Engineer: The target is protein ninH from Acinetobacter, possibly just one domain of it: MTIAQPPENETSSLPVEFFNNNHGKAYQVALDKFEKPLLNAVLIQTRGNQTEAAEVLGINRGTLRKKLQHHKILK

The starting minibinder is: MSKRKKSRREKIREIIETTFGRYIEFFEELKENVSYFTREEVIEIAQKIEQLIENGSPEIARRAKRLYKRFIRRWREAKKKS

Structure prediction before any mutation:
């Protein structure tokens, strides 16, 4: 019997079980799953230039730095 | 067909457009389950959509405005049923 799980590499279709299991925090959990690979991809595409990465993401550099620390990409 | 290599600025603009599009698609999917979000989470989502409107291309801004209206409407409908 295979346990159903959300897709590992995308959040394009989240099952109802995900939302039931994360009631009250579903947005933050979904956002974390979406943003971590996005941040990594943007950093690769901008060759680690955080000024350009912040521009691409539509946020300021301080916000980007906080997100990178939250996702353990930057200490 | 064009054989010209894309400039760095052209590539950055494409990355911006793609990245903002991915955010819009993400929020579109969340809209299908809007009843699971708290009022504070809906406010945070709305603020993120407003950032896409402000900083996006004209086409992105138009898509994000439509998403905003539909998202808030779905939230209000879900609250009336509970």
């Amino acid at each position: 019997m295979t346990i159903a799980q959300p897709p590992e590499n995308e959040t394009s279709s989240l099952p109802v079980e995900f939302f039931n299991n994360n009631h009250g925090k579903a947005y933050q959990v979904a956002l974390d799953k979406f943003e971590k690979p996005l941040l990594n991809a943007v950093l690769i595409q901008t060759r680690g230039n955080q000024t350009e990465a912040a521009e691409v993401l539509g946020i300021n550099r301080g916000t980007l730095r906080k997100k990178l620390q939250h996702h353990k990409i930057l200490k | 067909m064009s054989k010209r290599k894309k400039s760095r600025r052209e590539k950055i603009r494409e990355i911006i457009e793609t990245t903002f599009g991915r955010y819009i698609e993400f929020f579109e999917e969340l809209k299908e389950n809007v009843s699971y979000f708290t009022r504070e989470e809906v406010i945070e989502i709305a603020q993120k959509i407003e950032q896409l409107i402000e900083n996006g291309s004209p086409e992105i801004a138009r898509r994000a405005k439509r998403l905003y209206k539909r998202f808030i409407r779905r939230w209000r409908e879900a609250k009336k049923k509970s």

Analyst: All structures and binding effects here are model predictions, with nothing measured in an assay.

Engineer: The first trial makes two replacements in the binder, T19I and K48I. What happens?

Analyst: Predicted binding is far weaker, with no reliable bound structure. T19, in the binder's first helix, rests against target L38 and V56, while K48, in its second helix, lies near the like-charged target K67. Either replacement could be responsible.

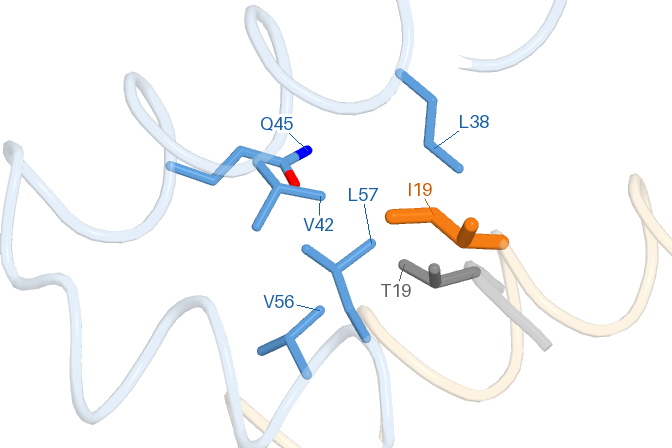
T19I overlaid on the earlier pose near target L38 and V56, with the old side chain gray, the new one orange and target residues blue. These views use one predicted model apiece and draw its polar contacts as dashes; the discussion ignores those that don't recur across predictions.

Engineer: What about Y36A with E44D?

Analyst: Predicted binding is about the same. Alanine still touches target F19, so the ring seems dispensable. Aspartate keeps the contact with target Y27 and adds a hydrogen bond, and binder K48 no longer sits near target K67. The starting design remains the best design so far.

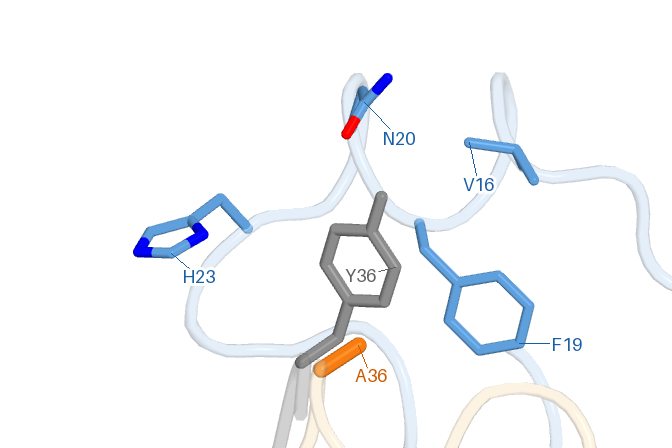
Y36A with target V16, F19 and H23.

Engineer: And E29F with L30F?

Analyst: This pair is predicted to weaken binding greatly, leaving the placement uncertain. In the first helix, E29 hydrogen-bonds to the backbone of target S12 and S13, and L30 nestles against target F19 and Y27. Phenylalanine cannot make those bonds, and the extra bulk may crowd the site.

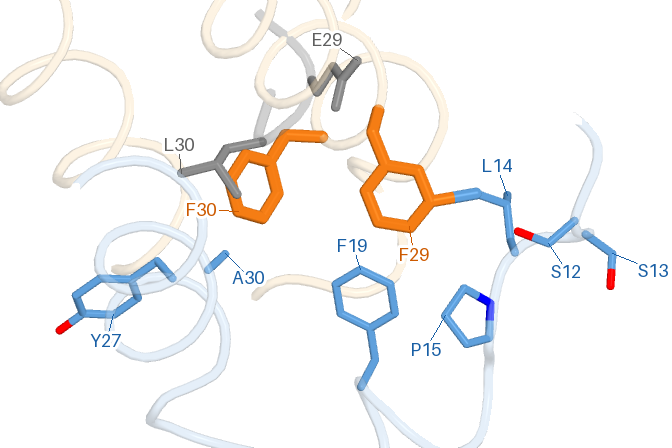
E29F and L30F with target S12, S13, F19 and Y27.

Engineer: How does R22A fare?

Analyst: It leaves predicted binding essentially unchanged, and is not kept. Arginine lies along target F34 and L38, whereas alanine reaches only F34. Neither the length nor the charge appears necessary.

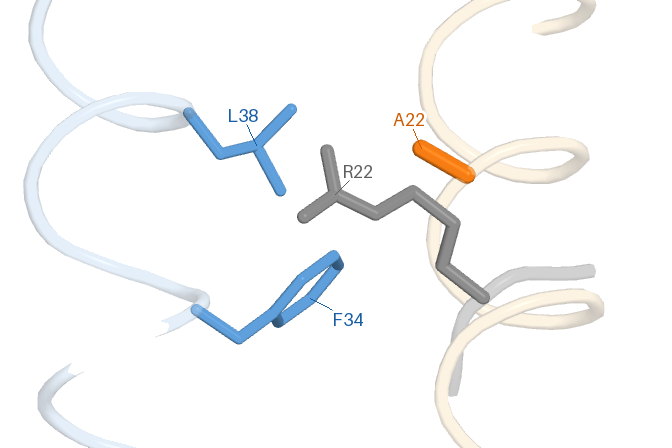
R22A with target F34 and L38.

Engineer: Next is R22V with E29Y.

Analyst: Predicted binding is much weaker, and no dependable complex emerges. Since position 22 accepts alanine, losing E29's bonds to the target backbone is a plausible cause. But branched valine suits a helix less well than alanine, so it may contribute.

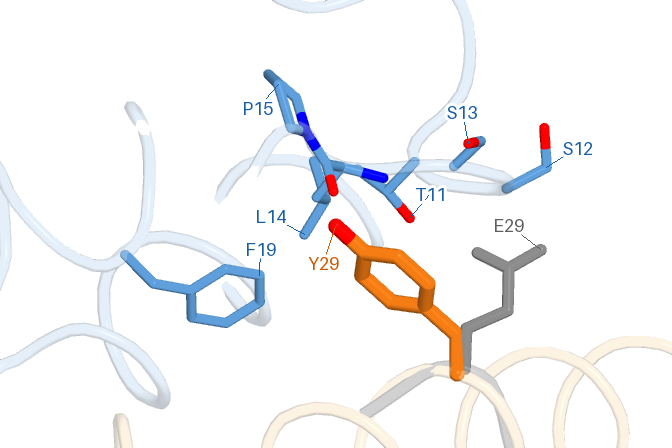
E29Y overlaid on the earlier pose near target S12, S13 and L14.

Engineer: What does F27W do?

Analyst: It is predicted to weaken binding sharply, and the model cannot settle on a placement. Binder F27 only grazes target Y27, which hardly explains so large an effect. Perhaps the bigger ring disrupts the binder's own packing.

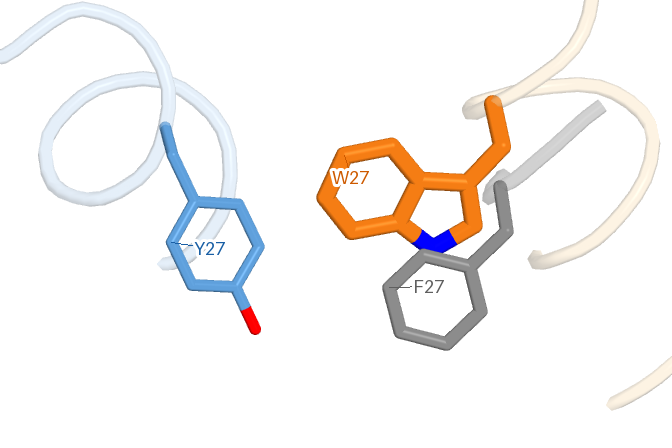
F27W overlaid on the earlier pose beside target Y27.

Engineer: Then F37Y with E41D?

Analyst: Predicted binding is far weaker, with no trustworthy arrangement. F37, in the binder's loop, sits against target F19, A26 and Y27, and E41, in the second helix, also touches Y27. A hydroxyl may fit poorly in that largely nonpolar patch, or aspartate may be too short.

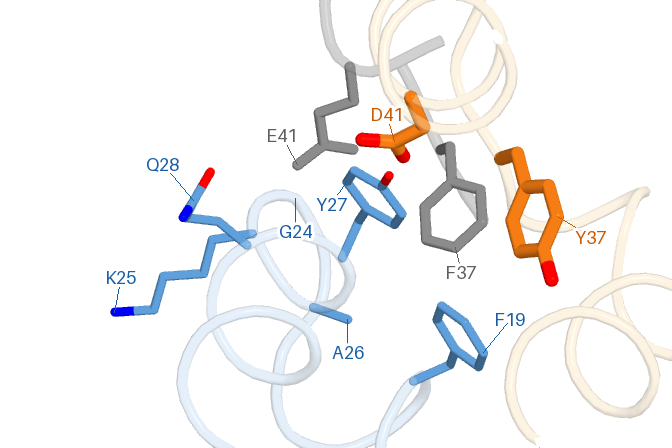
F37Y and E41D with target F19, A26 and Y27.

Engineer: Suppose I12V accompanies F27W.

Analyst: The pair is predicted to weaken binding severely, leaving the complex unresolved. Valine trims a first-helix side chain that leans on target E52. F27W has this effect alone, though, so we learn little about I12V.

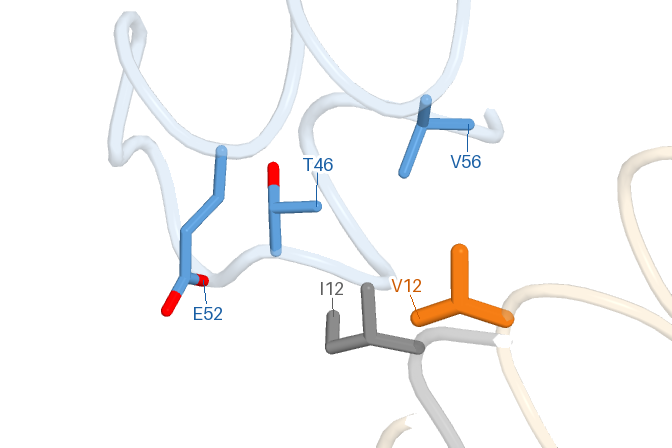
I12V overlaid on the earlier pose near target E52 and V56.

Engineer: What about F26V with K48E?

Analyst: Predicted binding is much weaker, without a credible docking. Binder F26 covers target A30, L31 and F34, a hydrophobic surface that valine probably cannot span. Glutamate should remove the repulsion with target K67, but its own effect cannot be separated.

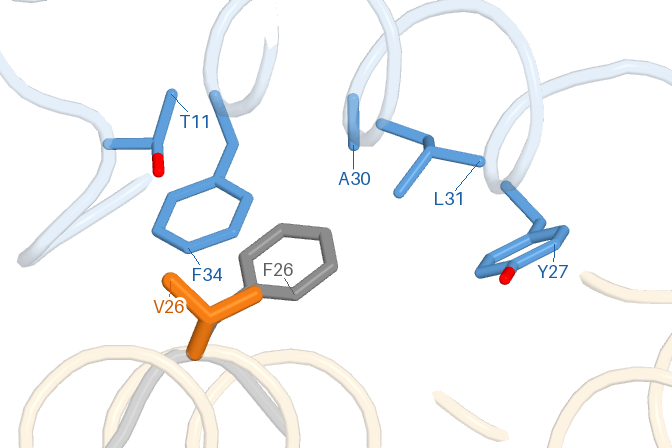
F26V overlaid on the earlier pose near target A30, L31 and F34.

Engineer: And T38V with K48N?

Analyst: Together they are predicted to weaken binding greatly, and the bound position is unclear. Loop residue T38 just brushes target G24, and asparagine removes the positive charge near target K67. These contacts do not explain the loss.

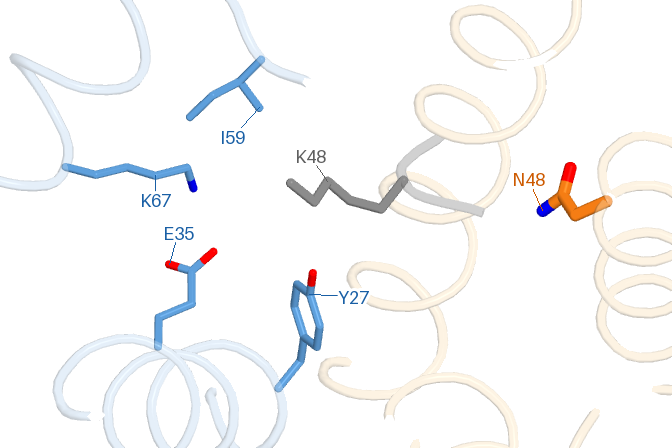
K48N overlaid on the earlier pose near target Y27 and K67.

Engineer: The next trial pairs F27I with Y36L.

Analyst: Predicted binding is far weaker, with no secure placement. Both aromatic rings go, one near target Y27 and one against target F19. Position 36 tolerates alanine in another pair, while 27 does not tolerate tryptophan, so I suspect F27I, without proof.

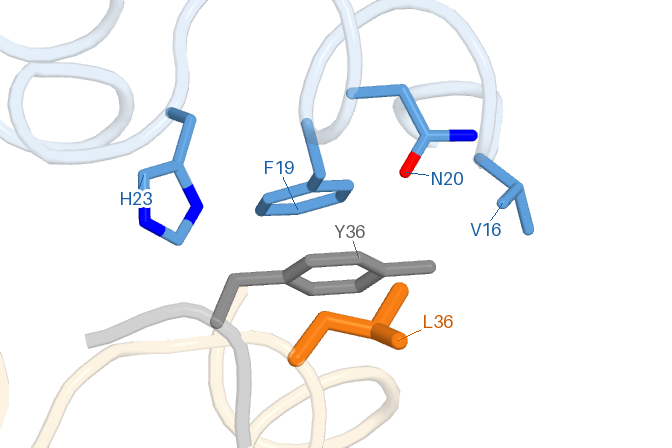
Y36L with target V16, F19 and H23.

Engineer: How about I16R with F26Y?

Analyst: Predicted binding holds about level. Arginine, in the first helix, keeps isoleucine's contact with target V56 and hydrogen-bonds to the backbone of target E55. Tyrosine retains target L31 and F34 and bonds to L31's backbone, but loses A30. Binder E41 also gains bonds to the backbone of target K25, A26 and Y27. Even so, the starting design stays ahead by default.

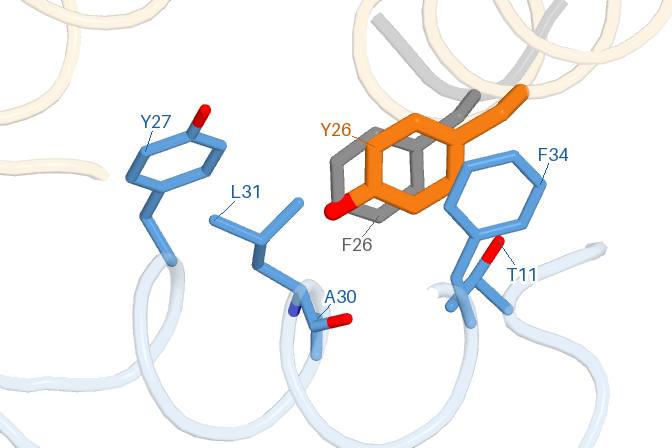
F26Y with target A30, L31 and F34.

Engineer: What follows from F26N with E29N?

Analyst: Predicted binding is much weaker, and the model finds no convincing complex. Small, polar asparagine is a poor substitute for a ring against target L31 and F34, and position 29 may lose its bonds to target S12 and S13. Their shares are unknown.

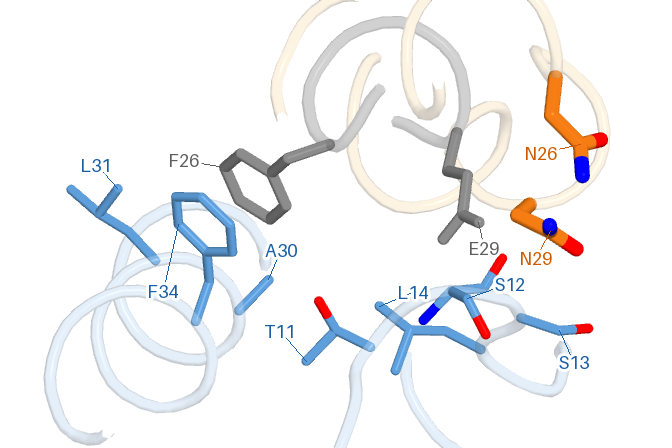
F26N and E29N overlaid on the earlier pose near target S12, S13, L31 and F34.

Engineer: And K48D by itself?

Analyst: Predicted binding is stronger, making this the best design so far. The like-charge pairing with target K67 disappears, and aspartate hydrogen-bonds to target Y27. Binder F26, Y36 and E41 gain contacts with target Y27, V16 and G24, respectively. The new bond and relieved repulsion probably both help. Isoleucine, glutamate and asparagine also remove the positive charge, but each comes with another replacement, so we cannot tell whether aspartate is special.

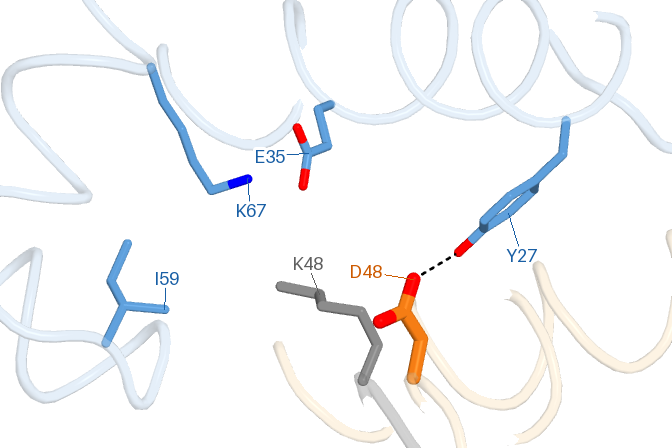
K48D with target Y27 and K67.

Engineer: With K48D kept, what do E32K and Q51H do?

Analyst: They are predicted to strengthen binding, and both join the best design so far. Q51, in the second helix, has no lasting target contact, whereas histidine hydrogen-bonds to the backbone of target G58. Position 32, in the first helix, makes no steady contact with either side chain. Binder F26 and E29 lose contacts with target T11 and S12, respectively. The histidine bond is the visible gain, but lysine could help through overall charge.

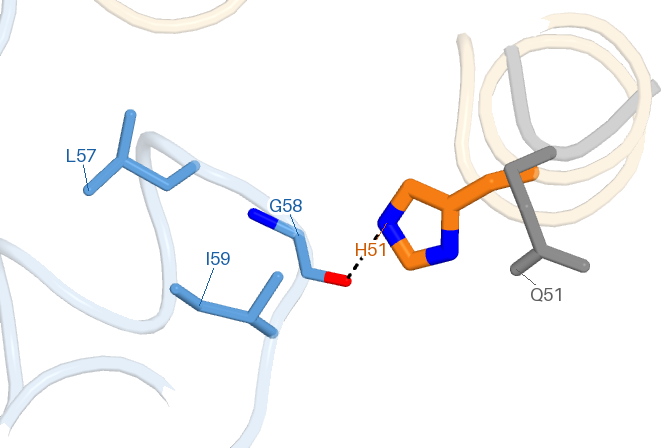
Q51H with target L57, G58 and I59.

Engineer: On that design, what about E41D alone?

Analyst: Predicted binding is weaker, so E41 stays. Glutamate touches target G24 and Y27 and hydrogen-bonds to the backbone of K25, A26 and Y27. Aspartate, one carbon shorter, keeps only the Y27 contact and apparently cannot reach that backbone. New contacts from binder I12 and H51 around target V56 to G58 do not compensate. This replacement may also account for part of the earlier loss with F37Y.

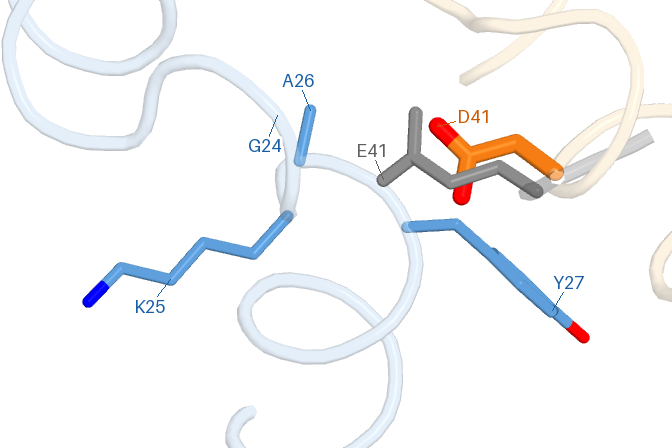
E41D with target G24, K25, A26 and Y27.

Engineer: And I16R alone?

Analyst: It makes no appreciable difference to predicted binding, so I16 stays. Arginine still lies against target V56 and adds bonds to the backbone of E55 and V56. Binder I12 gains contact with V56, and H51 shifts its bond from target G58 to L57. Exposed hydrogen bonds compete with water, which may be why they bring no net gain.

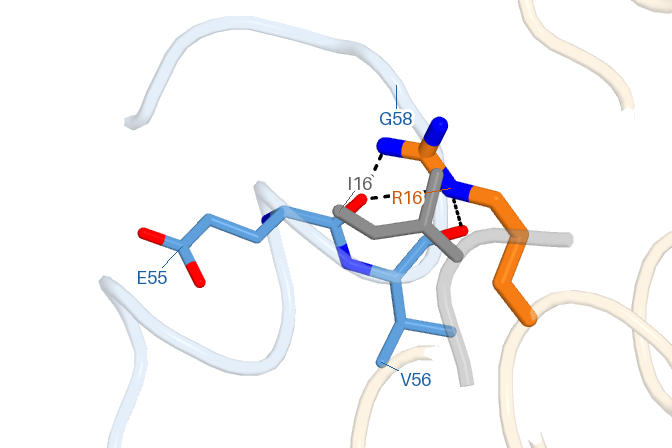
I16R with target E55, V56 and G58.

Engineer: Which design is best overall?

Analyst: The one carrying E32K, K48D and Q51H. Its predicted binding is far stronger than the starting design's, and its interface is confidently modelled. Its sequence is: MSKRKKSRREKIREIIETTFGRYIEFFEELKKNVSYFTREEVIEIAQDIEHLIENGSPEIARRAKRLYKRFIRRWREAKKKS

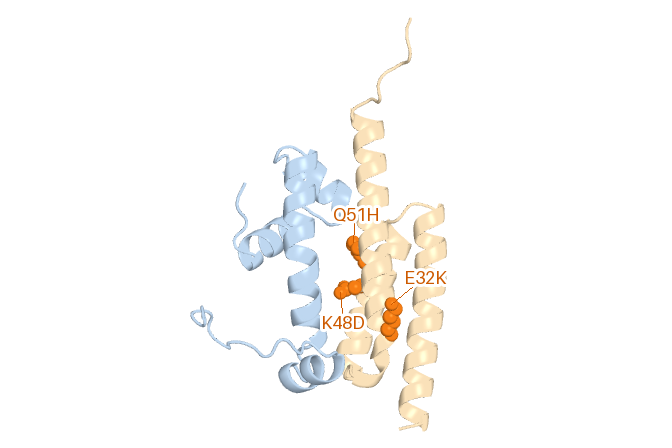
The final complex, with the target pale blue, the binder pale orange and side chains that differ from the start as orange spheres.

Engineer: What does this target want from a binder?

Analyst: The predictions favor broad hydrophobic coverage edged with polar contacts. Binder F26, L30 and F37 cover the surface formed by target F19, Y27, L31 and F34, with an aromatic ring apparently preferred at 26. Binder I15, T19, F20 and Y23 extend along target L38, V56 and L57, while R8 forms a salt bridge with target E52 and Y23 bonds to target E35. Many of these are never varied alone.

In the second helix, the predictions favor glutamate at 41 to reach the target backbone, aspartate at 48 to bond with target Y27, and histidine at 51 near target G58, though that comes paired with K32. Binder positions 16 and 22 look forgiving, as perhaps do 36 and 44.

The clearest things to avoid are tryptophan at 27, a shorter acid at 41 and lysine at 48 beside target K67. Shrinking F26 or replacing E29 also looks risky, although that evidence comes only from paired replacements.